An arginine close to the C-terminus sits at the centre of this site, offering a positive tip, a long aliphatic stem and a backbone available for hydrogen bonding. The target is a four helix bundle protein from an unclassified Chloroflexota, possibly one domain of a larger chain, and the design is a 76-residue minibinder. Nothing here is measured: every structure and every effect on binding is a model's prediction.

Target sequence: MGQALAPPQKAIHSYEDIEAFQRAMTLLKPIHELALSLPDYERFDLASQMRRACKSIPANIAEGYGKKRSAKDFRSYLANALGSTNELLVHLQIAQSLGYIKVEESETLIDDYRIVGKQLTRLMERWR

Starting binder: GRMTLAEVREQVLADAAEILTPRVAAEIREFIEEHPEEFERFVEEVRRRKAAEGDDDADEFLLSDADELFRLIRAR

Computed backbone of the complex, before any changes:
Amino acid sequence: MGQALAPPQKAIHSYEDIEAFQRAMTLLKPIHELALSLPDYERFDLASQMRRACKSIPANIAEGYGKKRSAKDFRSYLANALGSTNELLVHLQIAQSLGYIKVEESETLIDDYRIVGKQLTRLMERWR
Amino acid sequence: GRMTLAEVREQVLADAAEILTPRVAAEIREFIEEHPEEFERFVEEVRRRKAAEGDDDADEFLLSDADELFRLIRAR
């Protein structure tokens, strides 16, 4: 019979258990700080797009999680999150190309969002 | 399916390590290591269900399958 061990209390029961969600959440503050550092004429353009894209990533993960019993529905929201991740990567590259930020300032953020993208891709591959 | 229990175990742990937070991945690893017979019974139950439903992925054990397994455990 063995000892009655309780099931894992913290096994998958919330979108907060998804690593891509946690990583995307930790990246919100540094992205907003970087967006604030852009020239004033970008406030409602590139900076606004960065702020919107970075918030969209965890929001789509959480919304998709609420529909995870339909693998197709979950994957659709994860694809939206991945799309926003790629969009933000391009925004960071644009900011570098226009000279708004130095490569050193953005390198860690770019690396972290590439990890988010990889994690989202793996989740979609393993949730069918 | 054709996956052995050892292959299923390894796949679940790899998926958890890549996709879930380290704490949750560790909890899953601890459960599987401490309750191998219970893990096997649940894997067999999920496989039986997928086969009965004609699931195209019946030969694999996915993270979505593992989620169902842990939901079944909690339901007890």

That arginine is target R126. The binder's first helix lies against it and target R122, while binder residues 60 to 64 follow the target's tail, R126, W127 and R128. The binder's second and fourth helices meet the target's N-terminal stretch, up to D17. Each round makes substitutions in the best binder so far, called the reference.

Will D15->E/R74->T let the binder engage the target more strongly?

Prediction: No, less strongly. Binder E15 keeps the salt bridges to target R122 and R126, while T74 hydrogen bonds to the backbone of target Q9 in place of I12. Binder Q11 and I19 lose contact with target R126, which may be the cost, though neither substitution can be singled out.

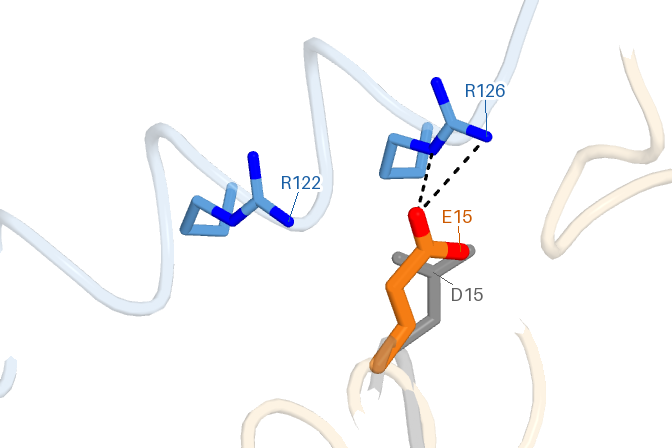
D15->E beside target R122 and R126, with the old side chain gray, the new one orange and target residues blue. Throughout, dashed lines are the polar contacts of just the one model drawn; some don't hold up in repeat predictions, and the text doesn't count them.

How does I19->Q/R23->Y alter the interaction?

Prediction: It is greatly diminished, and the model cannot place the binder reliably. In the reference, binder I19 nestles against target R122, L123 and R126, and R23 touches target K10. Polar glutamine probably suits that greasy patch of leucine and arginine stems poorly, but the tyrosine may contribute too.

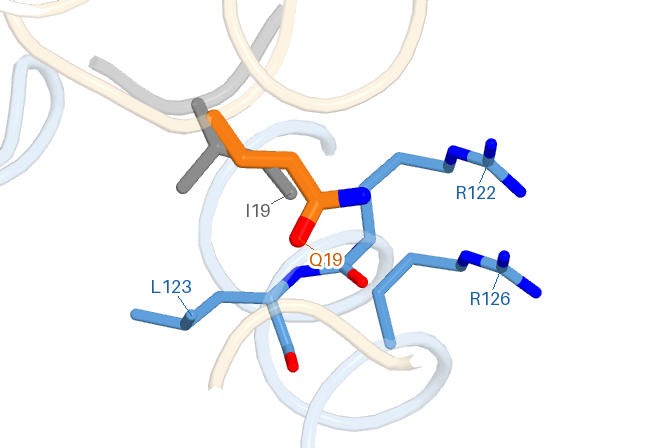
I19->Q, laid onto the earlier design's pose, with target R122, L123 and R126.

Does L20->A/L63->Y/R74->H leave binding better or worse?

Prediction: Better, and this becomes the reference. Binder A20 gives up the leucine's contact with target I12 and only grazes target D17 and E19. Binder Y63 keeps the backbone hydrogen bond to target R126 and lies against R126 and W127, where an aromatic ring offers a broad surface. H74 touches target A11 instead of bonding to the I12 backbone. This round alone cannot divide the credit.

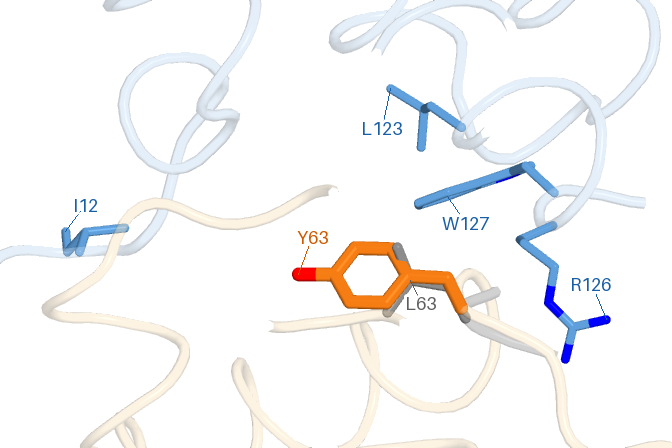
L63->Y with target I12, L123, R126 and W127.

Does the A20->L variant bind more tightly or more loosely?

Prediction: Far more loosely. Like alanine, the restored leucine only brushes target D17 and E19, and elsewhere binder D57 loses touch with target R128. These contacts hardly explain so large a loss. A small residue may simply let this binder loop settle better.

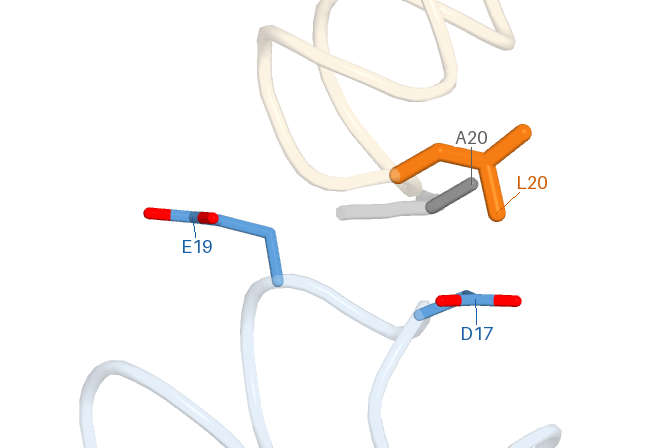
A20->L near target D17 and E19.

Does binding rise after E18->D/T21->V?

Prediction: No, it falls sharply. The shorter D18 keeps the salt bridge to target R122 but no longer lies along that residue or makes the backbone hydrogen bond with target Q119. Binder V21 keeps its backbone bond to target D17 and adds contact with Q22. Binder Q11 and D15 also pack less against target R126. Lost reach at 18 is a plausible cause, as is the lost hydroxyl at 21.

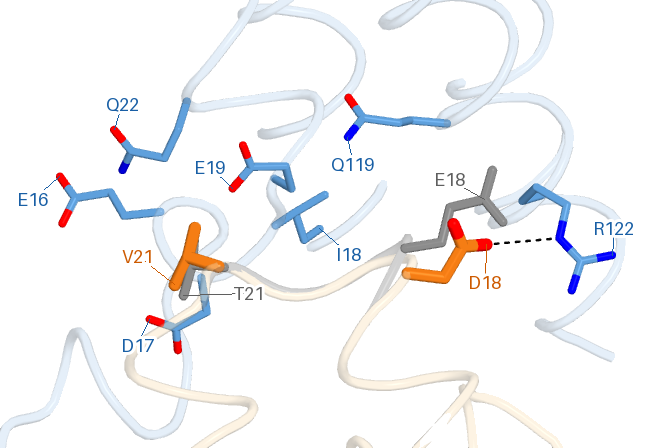
T21->V and E18->D with target residues including D17, Q22, Q119 and R122.

Will A20->L/F61->L strengthen the binder's hold?

Prediction: No, it is much weaker. Binder L20 merely skims target I12, D17 and E19. L61 loses the backbone hydrogen bond that F61 makes to target R126, and neighbouring L62 slips off that arginine. Since A20->L alone already brings a large predicted loss, the effect of F61->L remains unclear.

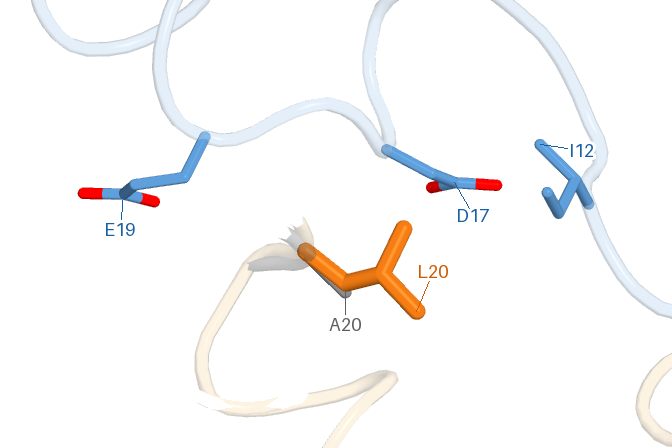
A20->L near target I12, D17 and E19.

What does V24->K/S64->Y/D67->V do to the interaction?

Prediction: It is severely diminished, with no dependable bound arrangement. In the reference, binder V24 touches target D17, and S64 sits against target W127 while bonding to the R126 backbone. Binder D67 hydrogen bonds to target Y65 and forms a salt bridge with K68. Valine can do neither, and tyrosine may crowd the target's tail, but the causes cannot be separated.

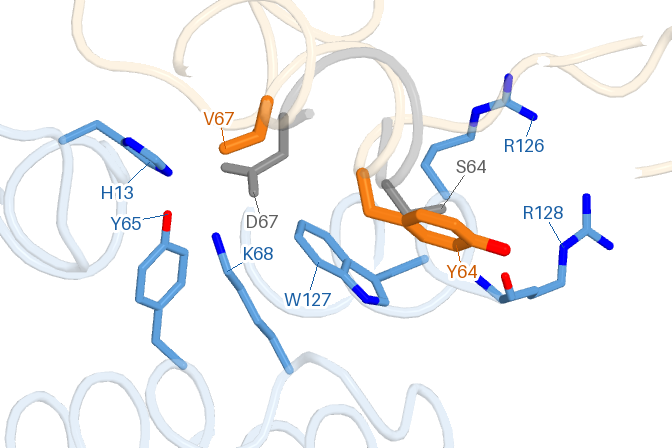
S64->Y and D67->V, laid onto the earlier design's pose, with target residues including Y65, K68, R126 and W127.

Is binding better or worse with R23->K/Y63->R/S64->T?

Prediction: Far worse, and the binder's placement becomes uncertain. The substitutions alter binder R23, which pairs with target D17, and both residues that bond backbone to backbone with target R126. Arginine at 63 brings positive charge to an already positive tail, and branched threonine may strain the local backbone. Either could contribute.

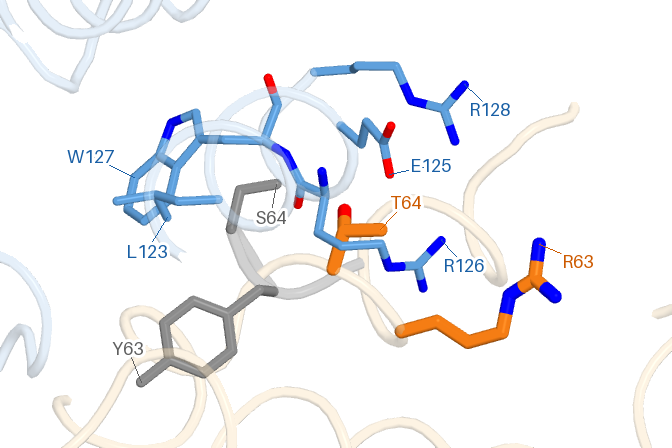
Y63->R and S64->T, laid onto the earlier design's pose, with target L123 and E125 through R128.

Does the Q11->K/S64->K variant hold the target more tightly or more loosely?

Prediction: More loosely. Binder K11 loses the glutamine's contact with target R126. K64 keeps the serine's contacts and adds a hydrogen bond to the backbone of target R128, but binder I19 leaves target R122. Adding lysines near the target's arginines may be electrostatically costly.

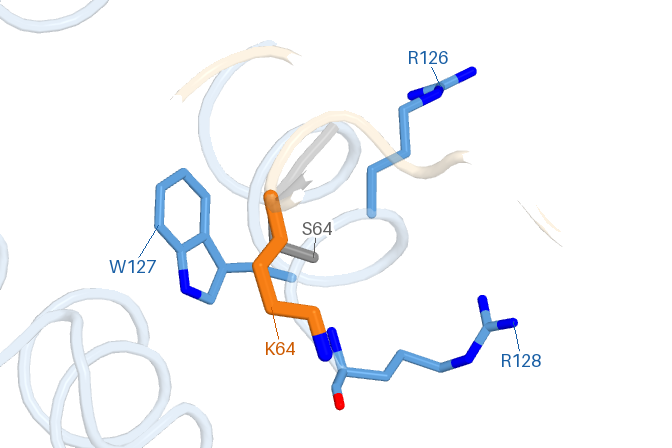
S64->K with target R126, W127 and R128.

Does binding rise after L62->F/H74->R?

Prediction: Yes, it rises, and the pair is carried forward. Binder F62 contacts target R126 and R128 as leucine does, but a flat ring may suit arginine better through stacking and cation-pi attraction. Binder S64 gains a hydrogen bond to the target R128 backbone. The restored R74 only grazes target K10, A11 and I12, so the contacts point toward 62 without proving it.

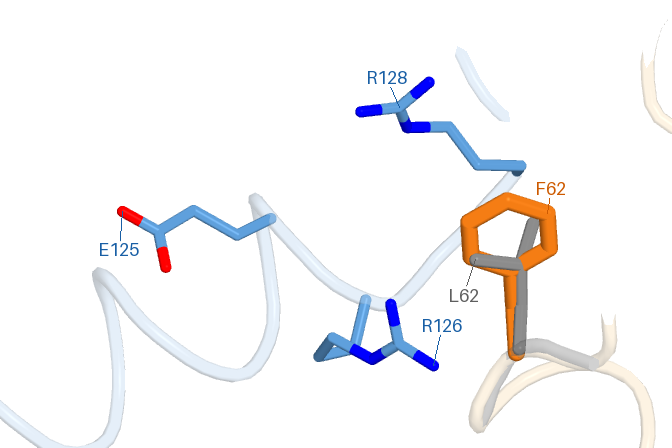
L62->F with target E125, R126 and R128.

Will I19->T/F61->W let the binder engage more strongly?

Prediction: No, much less strongly. Binder T19 keeps the backbone bond to target E19 but loses the isoleucine's packing with target R122, L123 and R126. W61 preserves its backbone bond to target R126, while binder S64 loses its own. The vacated hydrophobic patch is a likely cause, although the bulkier tryptophan may share responsibility.

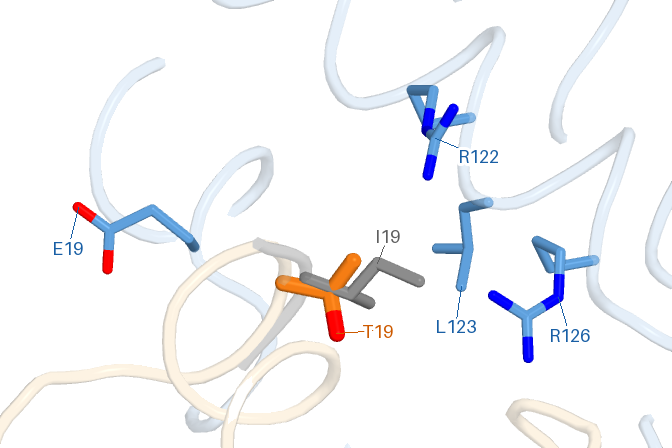
I19->T with target E19, R122, L123 and R126.

How does Y63->L change the interaction?

Prediction: It is greatly diminished. Leucine keeps the same backbone bond to target R126 and still touches R126 and W127, so the pattern of contacts does not explain the drop. This lone substitution does show that the model prefers tyrosine, perhaps because its ring fits arginine and tryptophan more closely.

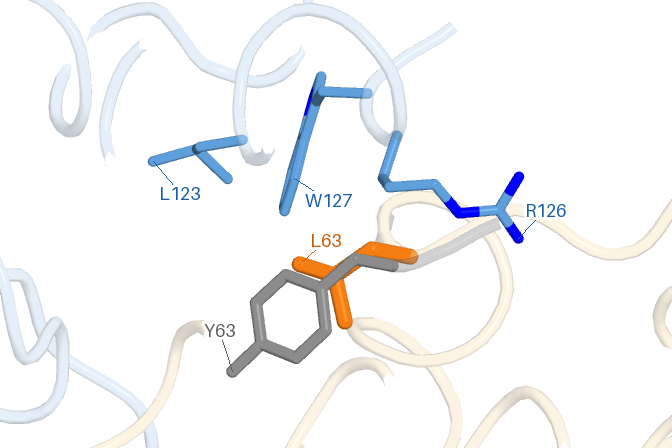
Y63->L with target L123, R126 and W127.

Does V24->T/F62->L leave binding better or worse?

Prediction: Neither; binding looks about equal, and the reference stays. Binder T24 adds a hydrogen bond to target D17, and L62 still touches target R126 and R128. Binder S64 loses its bond to the target R128 backbone, while salt bridges form from binder E60 to target R128 and from R74 to target D17. Gains and losses may cancel.

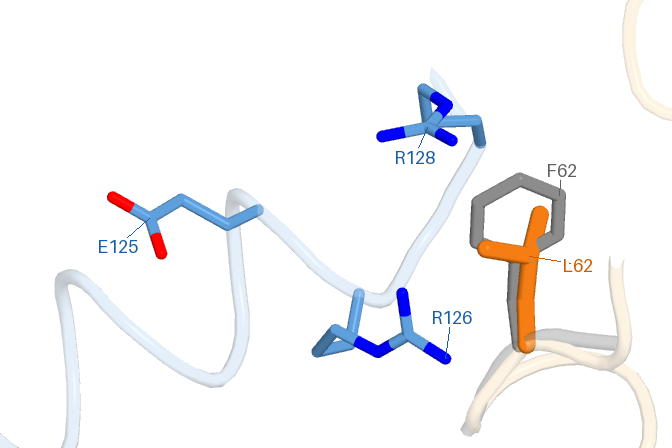
F62->L with target E125, R126 and R128.

Does the S64->G variant bind more tightly or more loosely?

Prediction: More loosely. Serine hydrogen bonds to the backbones of target R126 and R128 and rests against W127, whereas glycine keeps only faint contact with R126 and W127. Removing the side chain probably also makes this end of the binder's fourth helix more flexible.

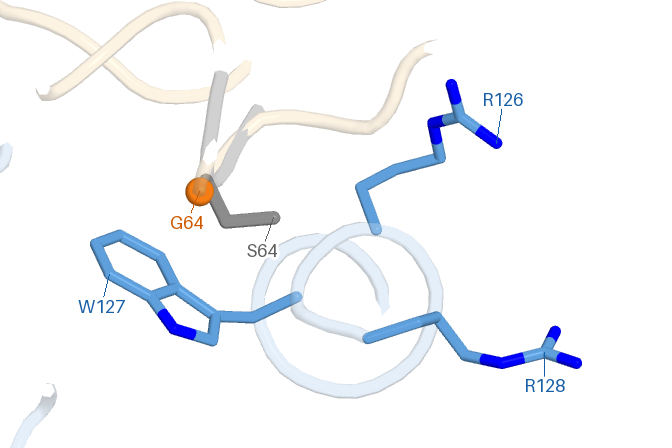
S64->G with target R126, W127 and R128.

Does binding rise after I19->Y/T21->K?

Prediction: No, it falls steeply. Binder Y19 still touches target L123 but no longer R122 or R126, and binder S64 loses its backbone bond to target R126. K21 retains the backbone bond to target D17 and reaches Q22. The patch seems to need isoleucine's compact shape, though the lysine's effect is not isolated.

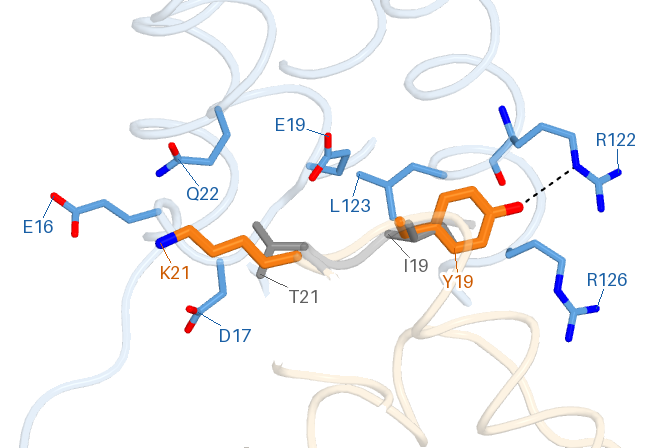
I19->Y and T21->K with target residues including D17, Q22, R122, L123 and R126.

Will F70->L let the binder engage the target more strongly?

Prediction: Yes, more strongly, making this the new reference. Binder F70 leans on target H13, whereas L70 meets target D17. Binder T21 gains contact with target Q22, and R74 forms a salt bridge with target D17. The smaller side chain may let the fourth helix seat more closely. That bridge also appears in variants with no predicted gain, so it is unlikely to be the whole explanation.

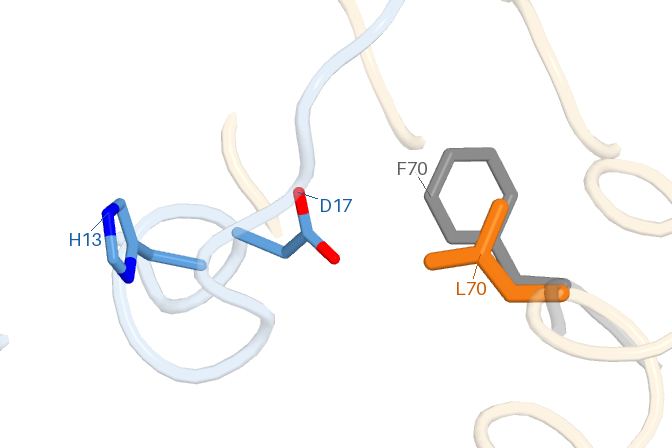
F70->L with target H13 and D17.

What does F62->L alone do to the interaction?

Prediction: It is diminished. Leucine still touches target R126 and R128, but binder S64 again loses its bond to the target R128 backbone. This isolates a preference for phenylalanine. It also hints that T24 offsets the loss in the earlier pairing, although the reference has changed since.

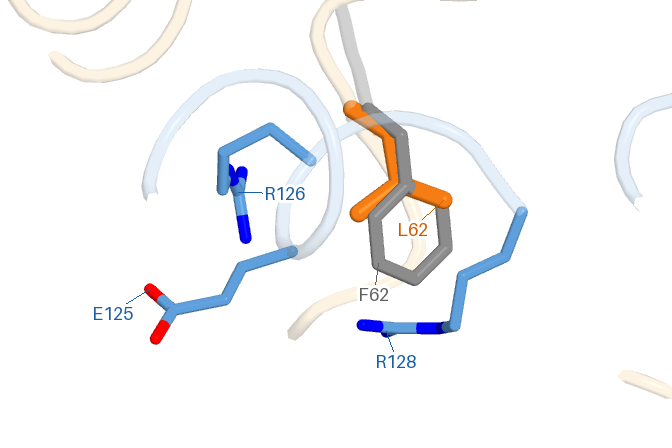
F62->L with target E125, R126 and R128.

Is binding better or worse with Q11->E/V24->R/F62->E?

Prediction: Far worse, with no trustworthy placement of the binder. In the reference, binder Q11 only skims target R126, V24 rests on target D17, and F62 lies against target R126 and R128. Each new charge looks complementary, yet the combination fares badly. Losing the ring at 62 and crowding position 24 are both possible reasons.

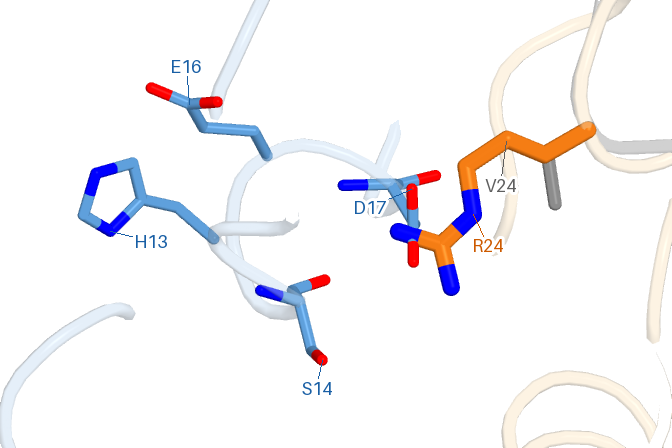
V24->R, laid onto the earlier design's pose, with target H13, S14, E16 and D17.

The best design overall carries L20->A/L62->F/L63->Y/F70->L, with R74 back as it began. It is predicted to bind far better than the start, and its interface is modelled with confidence.

Final binder: GRMTLAEVREQVLADAAEIATPRVAAEIREFIEEHPEEFERFVEEVRRRKAAEGDDDADEFFYSDADELLRLIRAR

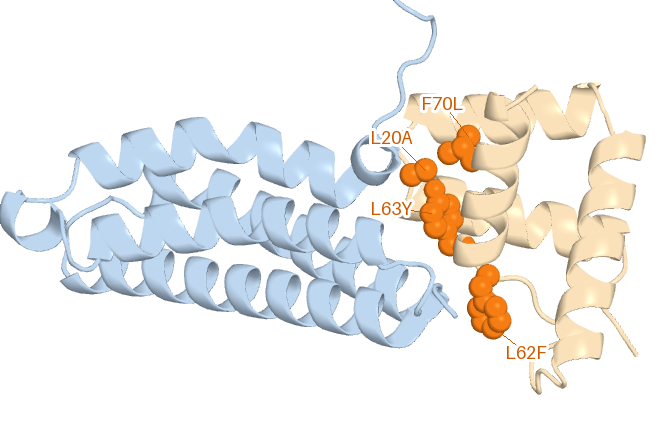
The final complex, with the target pale blue, the binder pale orange and side chains that differ from the start as orange spheres.

The predictions favor a binder that surrounds target R126 and follows the tail beside it. They prefer aromatic rings at binder 62 and 63, against target R126, W127 and R128, and serine at 64 to keep the backbone hydrogen bonds. On the first helix, the favored design has compact, hydrophobic I19 against target R122, L123 and R126, with acidic D15 and E18 meeting the arginine tips. Binder D67 pairs with target K68 and Y65. The evidence for 15, 18, 19 and 67 comes only from combined substitutions.

Around target D17, the predictions favor modest side chains: alanine at binder 20 and leucine at 70, alongside the retained T21 and V24, with R74 supplying a salt bridge. They argue against leucine at 20, 62 or 63 and glycine at 64. Less certainly, they discourage polar or bulky residues at 19, long charged residues at 24, and extra positive charge near the target's arginine-rich tail.